# Side-chain swaps in a minibinder against a nucleotidyl transferase domain protein

The target is a polymerase nucleotidyl transferase domain-containing protein: MITREQINQVVETIVQNVHPEKVILFGSYANGNPGEDSDLDLLVIKDMPQKRVQRGREIRKFLRGMAIPIDLLVYTPQEIEEWHDTKSAFVTKIVDQGQVLYG

The starting design is a 71-residue helical minibinder: MSSIEKELYEKLEYLLREFKKYEKFGFLRPERRDLLNNIQLAIEKKNYELAAGFVKDAEELLAEVRREAAQ

The two are predicted to dock like this:
Amino acid sequence: MITREQINQVVETIVQNVHPEKVILFGSYANGNPGEDSDLDLLVIKDMPQKRVQRGREIRKFLRGMAIPIDLLVYTPQEIEEWHDTKSAFVTKIVDQGQVLYG
Amino acid sequence: MSSIEKELYEKLEYLLREFKKYEKFGFLRPERRDLLNNIQLAIEKKNYELAAGFVKDAEELLAEVRREAAQ
């Protein structure tokens, strides 16, 4: 299982290298029910030029040496605002219900 | 249901089946779940241009997944 210290290390590395607006924990670690093989699920809010599905690769470059299984979802602040009123959207549920770790 | 809606739902069902072939333990990873959810929501809002764009994004992601699995 991933420890709180490891989560803090991941967040600090993202903050120092990416300078995001927010980092939000979601999924099993946010809900307190992680399995032994659960990935760390993070939403990063940052204005980045790539297509949404490709942004995570750019952030993973900074995390390669950590040996922590991480799933990244990356939205821009504008995209978060565009989805804000769509309460059934996956990203909007994360923003509304997730645990803010930074921002 | 319009012809374009039917086609888009068929593409969504296809993408779901294909992504599941590359998943362990029967769950969708967040990136895939987000994208498929966005397709469905765009169709429900009758924004077929947006839905088609998300389908294209999902097809590109699936192609990457297939290439990685072939290595």

The binder's second helix lies across a largely hydrophobic patch of the target that includes Phe26, Leu73, Tyr75, Trp83 and Phe90. Charged target residues flank this patch: Asp39 and Asp71 meet the beginning of helix 2, while Lys51 and Arg57 face helix 3. Nothing here is measured; every structure and every outcome is a prediction.

Each mutant is built from and compared with the parent, the best design so far, which at first is the starting design.

## 1. R33M and N38F

If you make R33M and N38F, predicted binding drops sharply. In the parent's helix 2, Arg33 rests on target Phe90, while Asn38 hydrogen-bonds to target Tyr75 and touches Trp83. Phenylalanine cannot make that bond and may be too bulky here, but the mutant has no reliable pose in which to check.

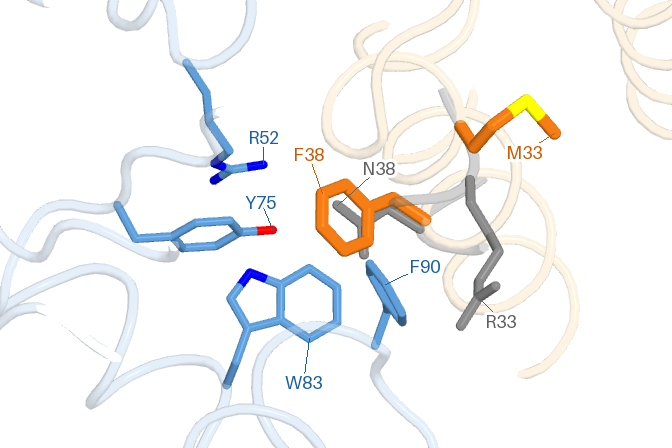
N38F and R33M overlaid on the parent's pose near target Tyr75, Trp83 and Phe90, with old side chains gray, new ones orange and target residues blue. Each close-up shows one of several predicted models, with close polar atoms joined by dashes; the text counts only contacts that most of the models share.

## 2. N37Q and L50R

With N37Q and L50R, the mutant is predicted to bind far more weakly than the parent. Binder Asn37 sits against target Phe90 and hydrogen-bonds to its backbone, a spacing that the longer glutamine may overshoot. Leu50, in helix 3, has no lasting target contact, though a charge there could disturb the binder's own fold.

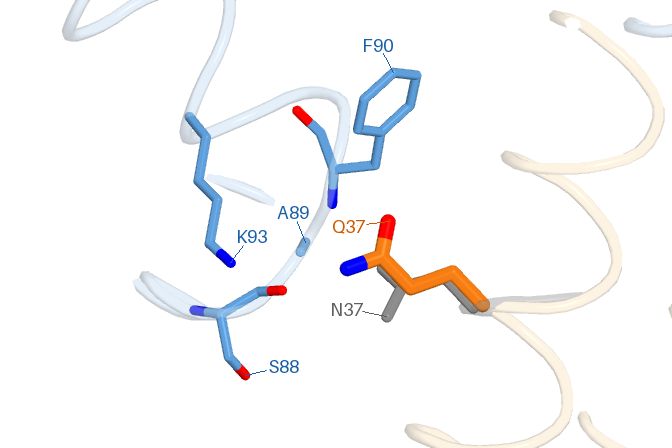
N37Q overlaid on the parent's pose beside target Ser88, Ala89 and Phe90.

## 3. F54N and E60I

Next to the parent, the F54N and E60I mutant is expected to bind much worse. Both swaps fall in helix 3, where Phe54 leans on target Trp83 and Glu60 pairs with target Lys51. Giving up either the aromatic surface or the negative charge could account for the loss.

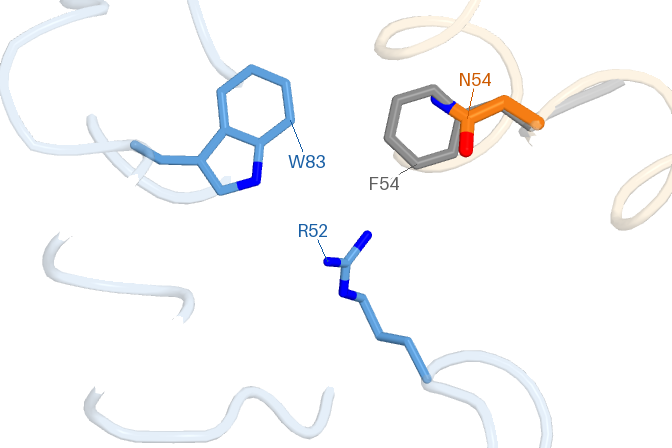
F54N overlaid on the parent's pose near target Arg52 and Trp83.

## 4. N38D and E64I

Make N38D and E64I, and computed binding falls steeply. Aspartate keeps the shape of binder Asn38 but puts a charge beside target Tyr75 and Trp83, and it lacks the amide's hydrogen-bond donor. In helix 3, isoleucine cannot replace the salt bridge from Glu64 to target Arg57.

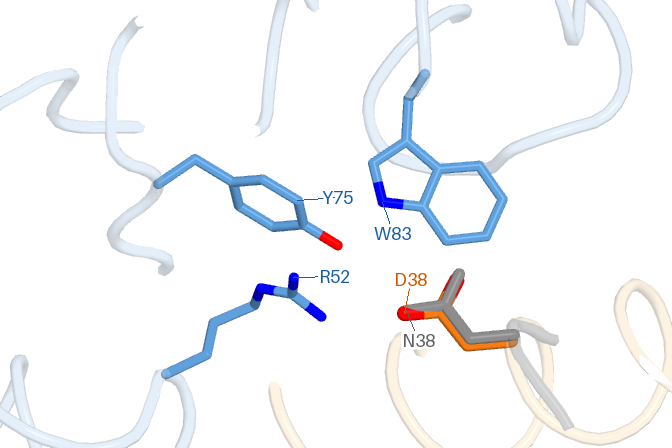
N38D overlaid on the parent's pose among target Arg52, Tyr75 and Trp83.

## 5. R29F and E31K

R29F with E31K gives far weaker predicted binding than the parent. Binder Arg29 forms salt bridges with target Asp39 and Asp71, an acidic pair poorly suited to a phenyl ring. Binder Glu31 lies against target Val53, in a helix rich in arginine that may repel an incoming lysine.

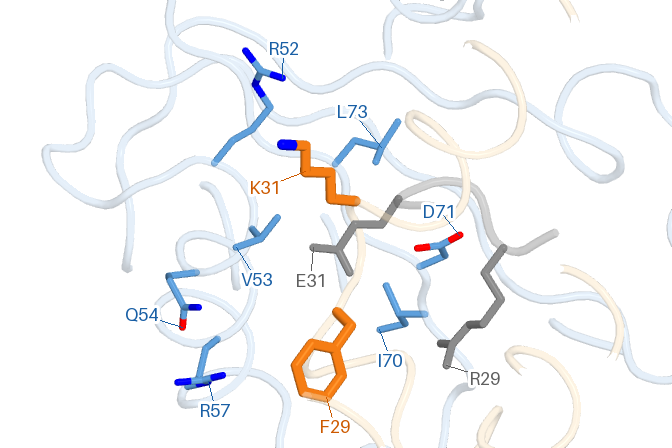
E31K and R29F with target Arg52, Val53, Arg57 and Asp71.

## 6. E31N and N37L

Compared with the parent, the E31N and N37L mutant is modelled to bind much worse. Leucine's side chain cannot reproduce the bond from binder Asn37 to the backbone of target Phe90, while E31N shortens and neutralizes the residue beside target Val53. The effects cannot be separated, and no dependable pose emerges.

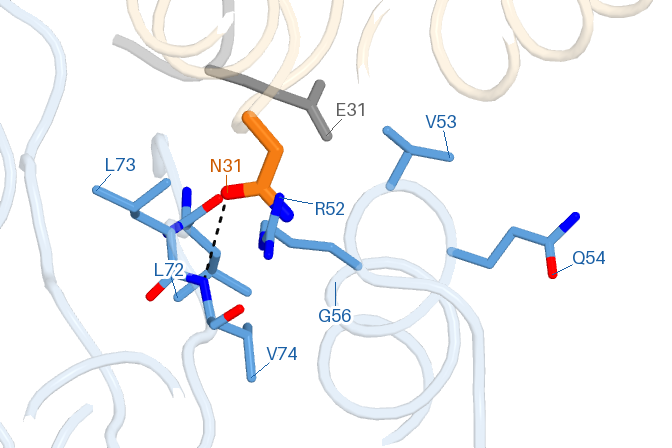
E31N with target Arg52, Val53 and Leu73.

## 7. D34H and E60Q

If you introduce D34H and E60Q, predicted binding goes far down. Binder Asp34 sits centrally, tucked against target Leu73, Tyr75 and Phe90 and hydrogen-bonded to the tyrosine. A histidine ring may not fit there. Glutamine at binder position 60 also removes the charge that pairs with target Lys51.

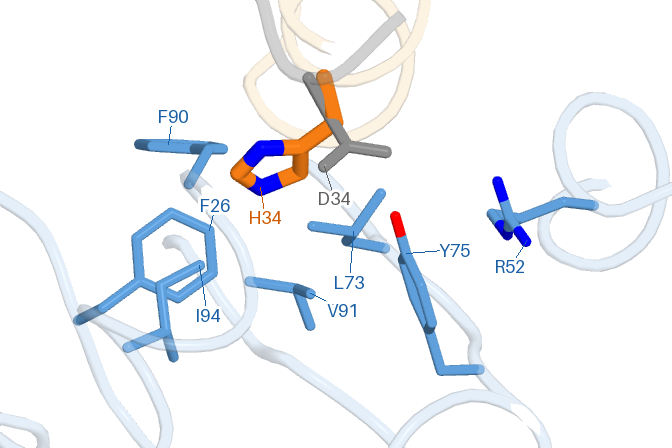
D34H overlaid on the parent's pose among target Arg52, Leu73, Tyr75 and Phe90.

## 8. N38Y and L41R

The N38Y and L41R mutant has a much weaker computed affinity than the parent. Binder Leu41 nestles among target Trp83, Ser88 and Ala89, where a long, charged arginine is probably hard to accommodate. One helical turn away, tyrosine may crowd the space that Asn38 occupies beside target Tyr75.

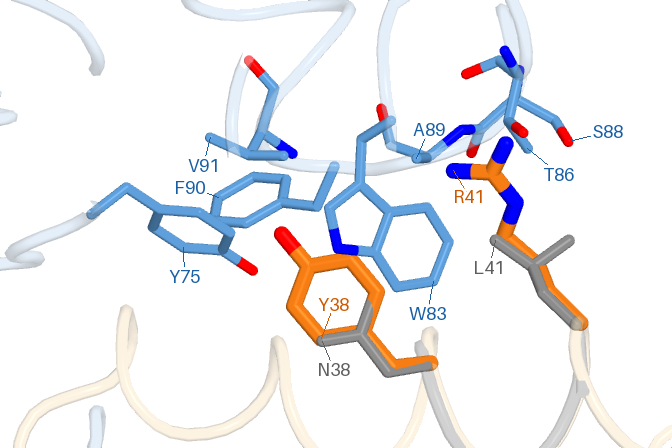
L41R and N38Y overlaid on the parent's pose near target Tyr75, Trp83, Ser88 and Ala89.

## 9. R33V and D57N

Beside the parent, the R33V and D57N mutant is predicted to bind far worse. Binder Arg33 reaches target Phe90 with its long side chain, whereas valine is short and less comfortable in a helix. D57N neutralizes a helix 3 partner of target Lys51, so weaker charge pairing may contribute too.

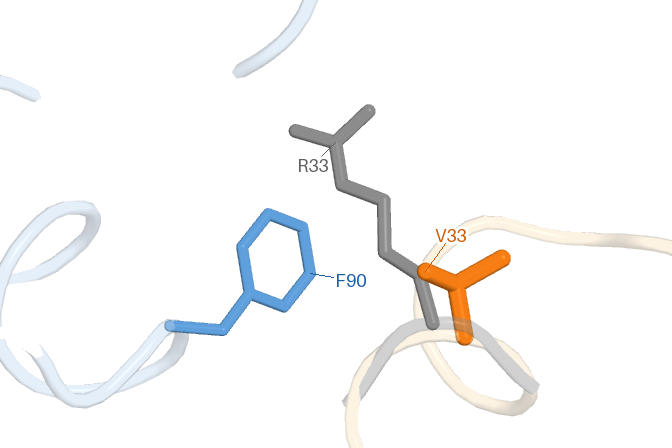
R33V overlaid on the parent's pose next to target Phe90.

## 10. R29K and R33I

Swap in R29K and R33I, and expected binding declines steeply. Lysine keeps the charge of binder Arg29 but lacks the broad, forked tip that engages target Asp39 and Asp71. Charge alone may be insufficient, or the branched isoleucine may be a poor substitute against target Phe90.

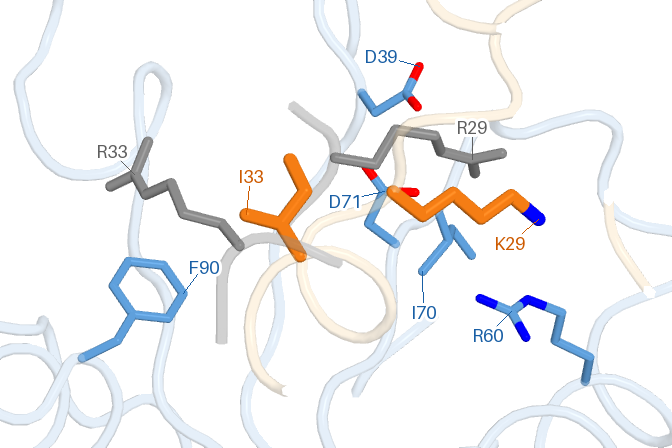
R33I and R29K overlaid on the parent's pose with target Asp39, Asp71 and Phe90.

## 11. R29H and E60T

Set against the parent, R29H with E60T gives much weaker modelled binding. Histidine is shorter than arginine and mostly uncharged, so it probably pairs poorly with target Asp39 and Asp71. Threonine likewise cannot form a salt bridge to target Lys51. The starting design remains the parent.

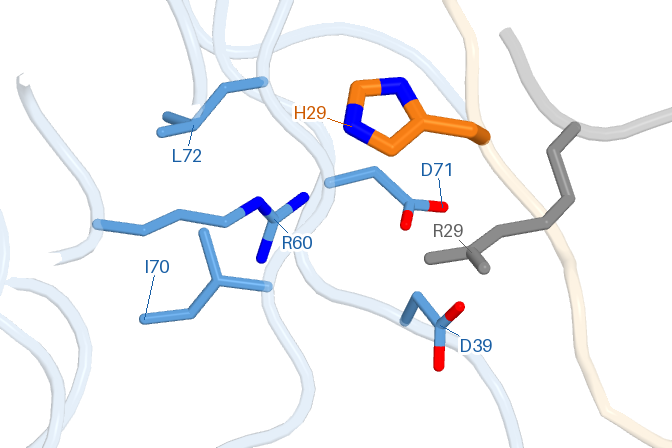
R29H with target Asp39, Arg60 and Asp71.

## 12. L28Q and P30S

Next to the parent, the L28Q and P30S mutant is predicted to bind far better. Binder Pro30 rests on target Phe26, Asp71 and Phe90 but cannot donate a hydrogen bond. Serine stays against Phe26 and bonds to Asp71 through both its side chain and its backbone, which plausibly explains the gain. Gln28, in the preceding loop, only grazes target Val53, Arg60 and Asp71, but leucine has no steady contact there, so this swap may contribute too.

The surrounding interface adjusts. Binder Asp34 gains a salt bridge to target Arg52, Asn38 moves its hydrogen bond from target Tyr75 to Arg52, and Asn37 settles against target Ala89. Binder Arg29 lets go of Asp71, and Glu31 eases off target Val53. This mutant becomes the parent.

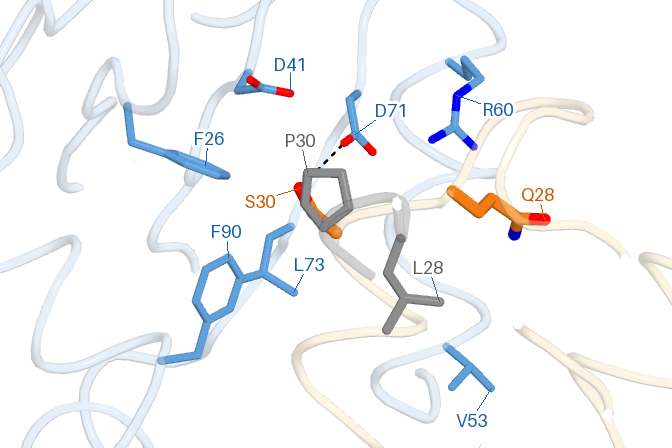
P30S and L28Q with target Phe26, Val53, Arg60 and Asp71.

## 13. E31L and A42S

If you add E31L and A42S, predicted binding goes up. Binder Glu31 only brushes the target, whereas leucine fits against target Arg52 and Val53, suggesting that a nonpolar side chain suits the valine and the arginine's hydrocarbon stem. Ser42 makes a faint contact with target Trp83 that alanine lacks, so the credit cannot go to leucine alone.

Elsewhere, binder Lys45 closes against target Thr86, and binder Leu35 loosens from Val53. Both swaps are carried into the new parent.

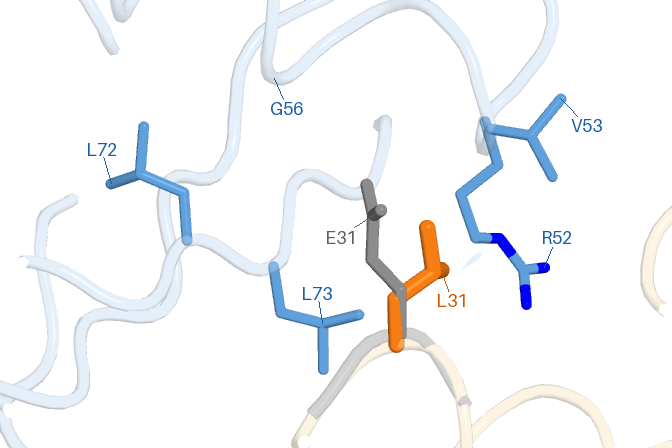
E31L with target Arg52, Val53 and Leu73.

## 14. Y9R and G26P

The Y9R and G26P mutant and the parent are predicted to bind about the same. Position 9, in helix 1, has no steady target contact with either side chain, and loop position 26 only skims target Asp39. Some contacts rearrange, with target Arg52 trading binder Leu31 and Asp34 for Phe54 and Asp57, to no evident net effect. Neither swap is kept.

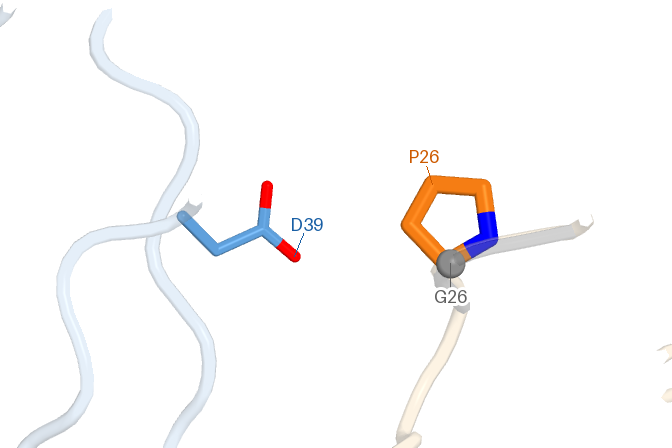
G26P beside target Asp39.

## 15. L31K and F54H

Relative to the parent, the L31K and F54H mutant is computed to bind much worse. Lysine trades leucine's fit against target Arg52 and Val53 for a bond to the Val53 backbone and contact with Leu73. Histidine bonds to Arg52 but gives up the contact that binder Phe54 makes with target Trp83.

The salt bridge from binder Arg29 to target Asp39 also goes, as does the bond from binder Ser30's side chain to target Asp71. The new polar contacts apparently do not repay these losses.

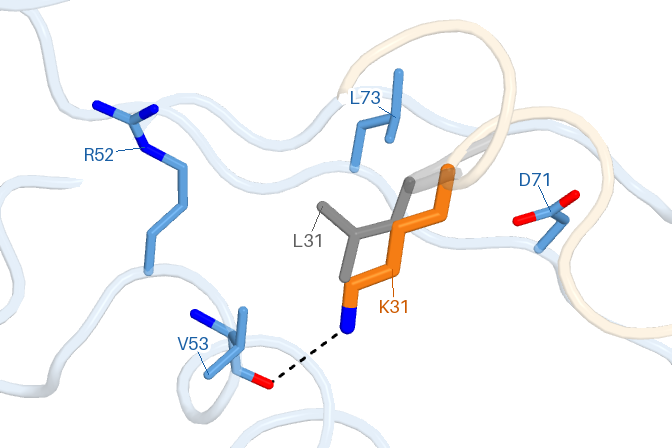
L31K with target Arg52, Val53, Asp71 and Leu73.

## 16. G26P and E59R

Make G26P and E59R, and predicted binding stays roughly level. Binder Pro26 again just skims target Asp39, and position 59 in helix 3 has no stable contact before or after. Among other shifts, binder Arg29 loses its salt bridge to Asp39, which suggests that this pairing is dispensable in the current background. The parent is unchanged.

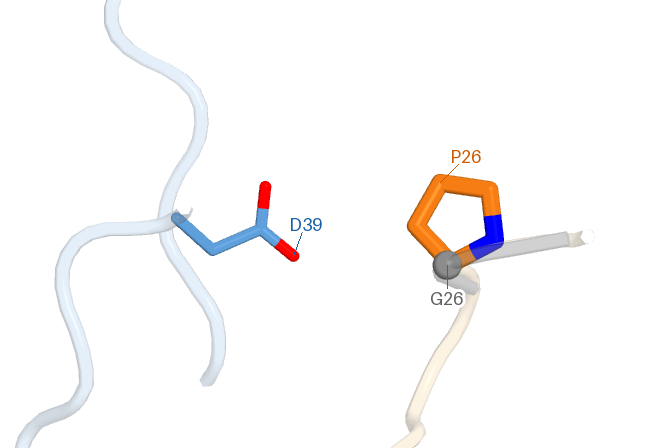
G26P next to target Asp39.

## 17. L41S and D57E

With L41S and D57E, expected binding is far weaker than the parent's. Serine still touches target Trp83 but lacks leucine's reach to Ser88 and Ala89. Binder Asp57 pairs with target Lys51 and lies against Val53, whereas the longer glutamate turns to target Arg52, which loses its bonds to binder Asp34 and Asn38. Either the thinner packing or the diverted arginine could be responsible.

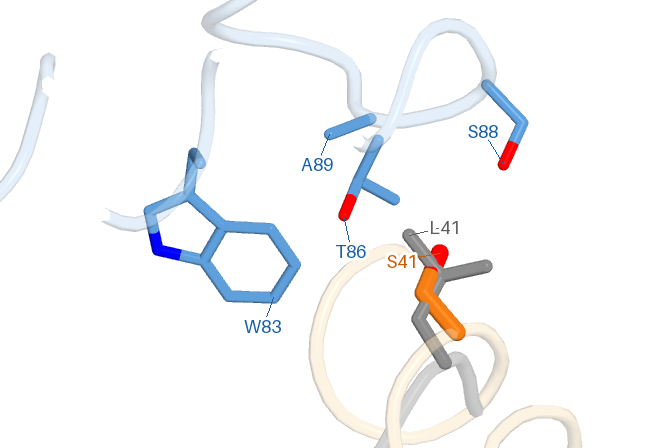
L41S with target Trp83, Thr86, Ser88 and Ala89.

## 18. L35G and S42W

Next to the parent, the L35G and S42W mutant is predicted to bind far worse. Binder Leu35 only grazes target Arg52 and Val53, as Ser42 does Trp83, so these contacts do not explain the drop, and the mutant has no trustworthy pose. Glycine may destabilize helix 2, or tryptophan may collide with target Trp83.

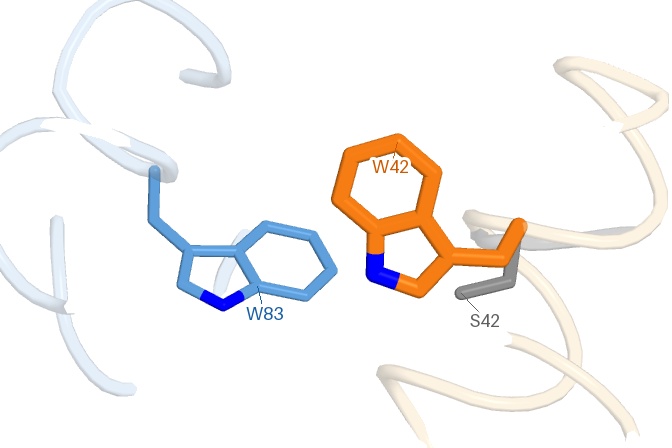
S42W overlaid on the parent's pose beside target Trp83.

## The best design and what the target wants

The best design is mutant 13, which carries L28Q, P30S, E31L and A42S and is predicted to bind far better than the start, with a confidently modelled interface: MSSIEKELYEKLEYLLREFKKYEKFGFQRSLRRDLLNNIQLSIEKKNYELAAGFVKDAEELLAEVRREAAQ

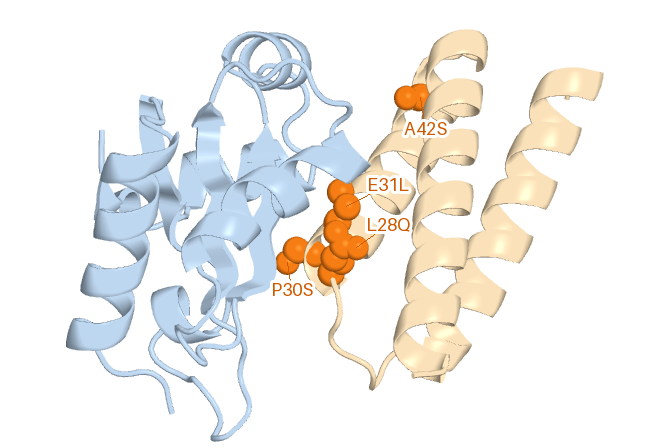
The whole final complex, with the target pale blue, the binder pale orange and the side chains that differ from the start as orange spheres.

The predictions favor an interface carried by helix 2, although every mutant holds two swaps, so preferences at single positions are inferences. Near the start of that helix, they favor a small hydrogen-bond donor at position 30 for target Asp71 and a nonpolar side chain at 31 against target Arg52 and Val53. Arginine remains the best-supported choice at 29, by the target's acidic pair, and at 33, over target Phe90.

In the middle, compact polar side chains are preferred: Asp34 for target Arg52 and Tyr75, Asn37 for the target's Phe90 backbone, and Asn38 for target Arg52 and Trp83. Hydrophobic Leu41 and Phe54 cover that tryptophan, while Lys45 reaches target Thr86. Along helix 3, the predictions favor keeping acidic Asp57, Glu60 and Glu64 opposite target Lys51 and Arg57.

They disfavor mutants that put bulky rings at binder positions 34, 38 or 42, lysine at 31, polar residues at 41 or 54, or glycine at 35, as well as those that neutralize the target-facing acids of helix 3. Even conservative swaps such as N37Q and D57E call for caution. Positions 9, 26 and 59, which make little or no contact, accept the swaps tried with little predicted change in binding.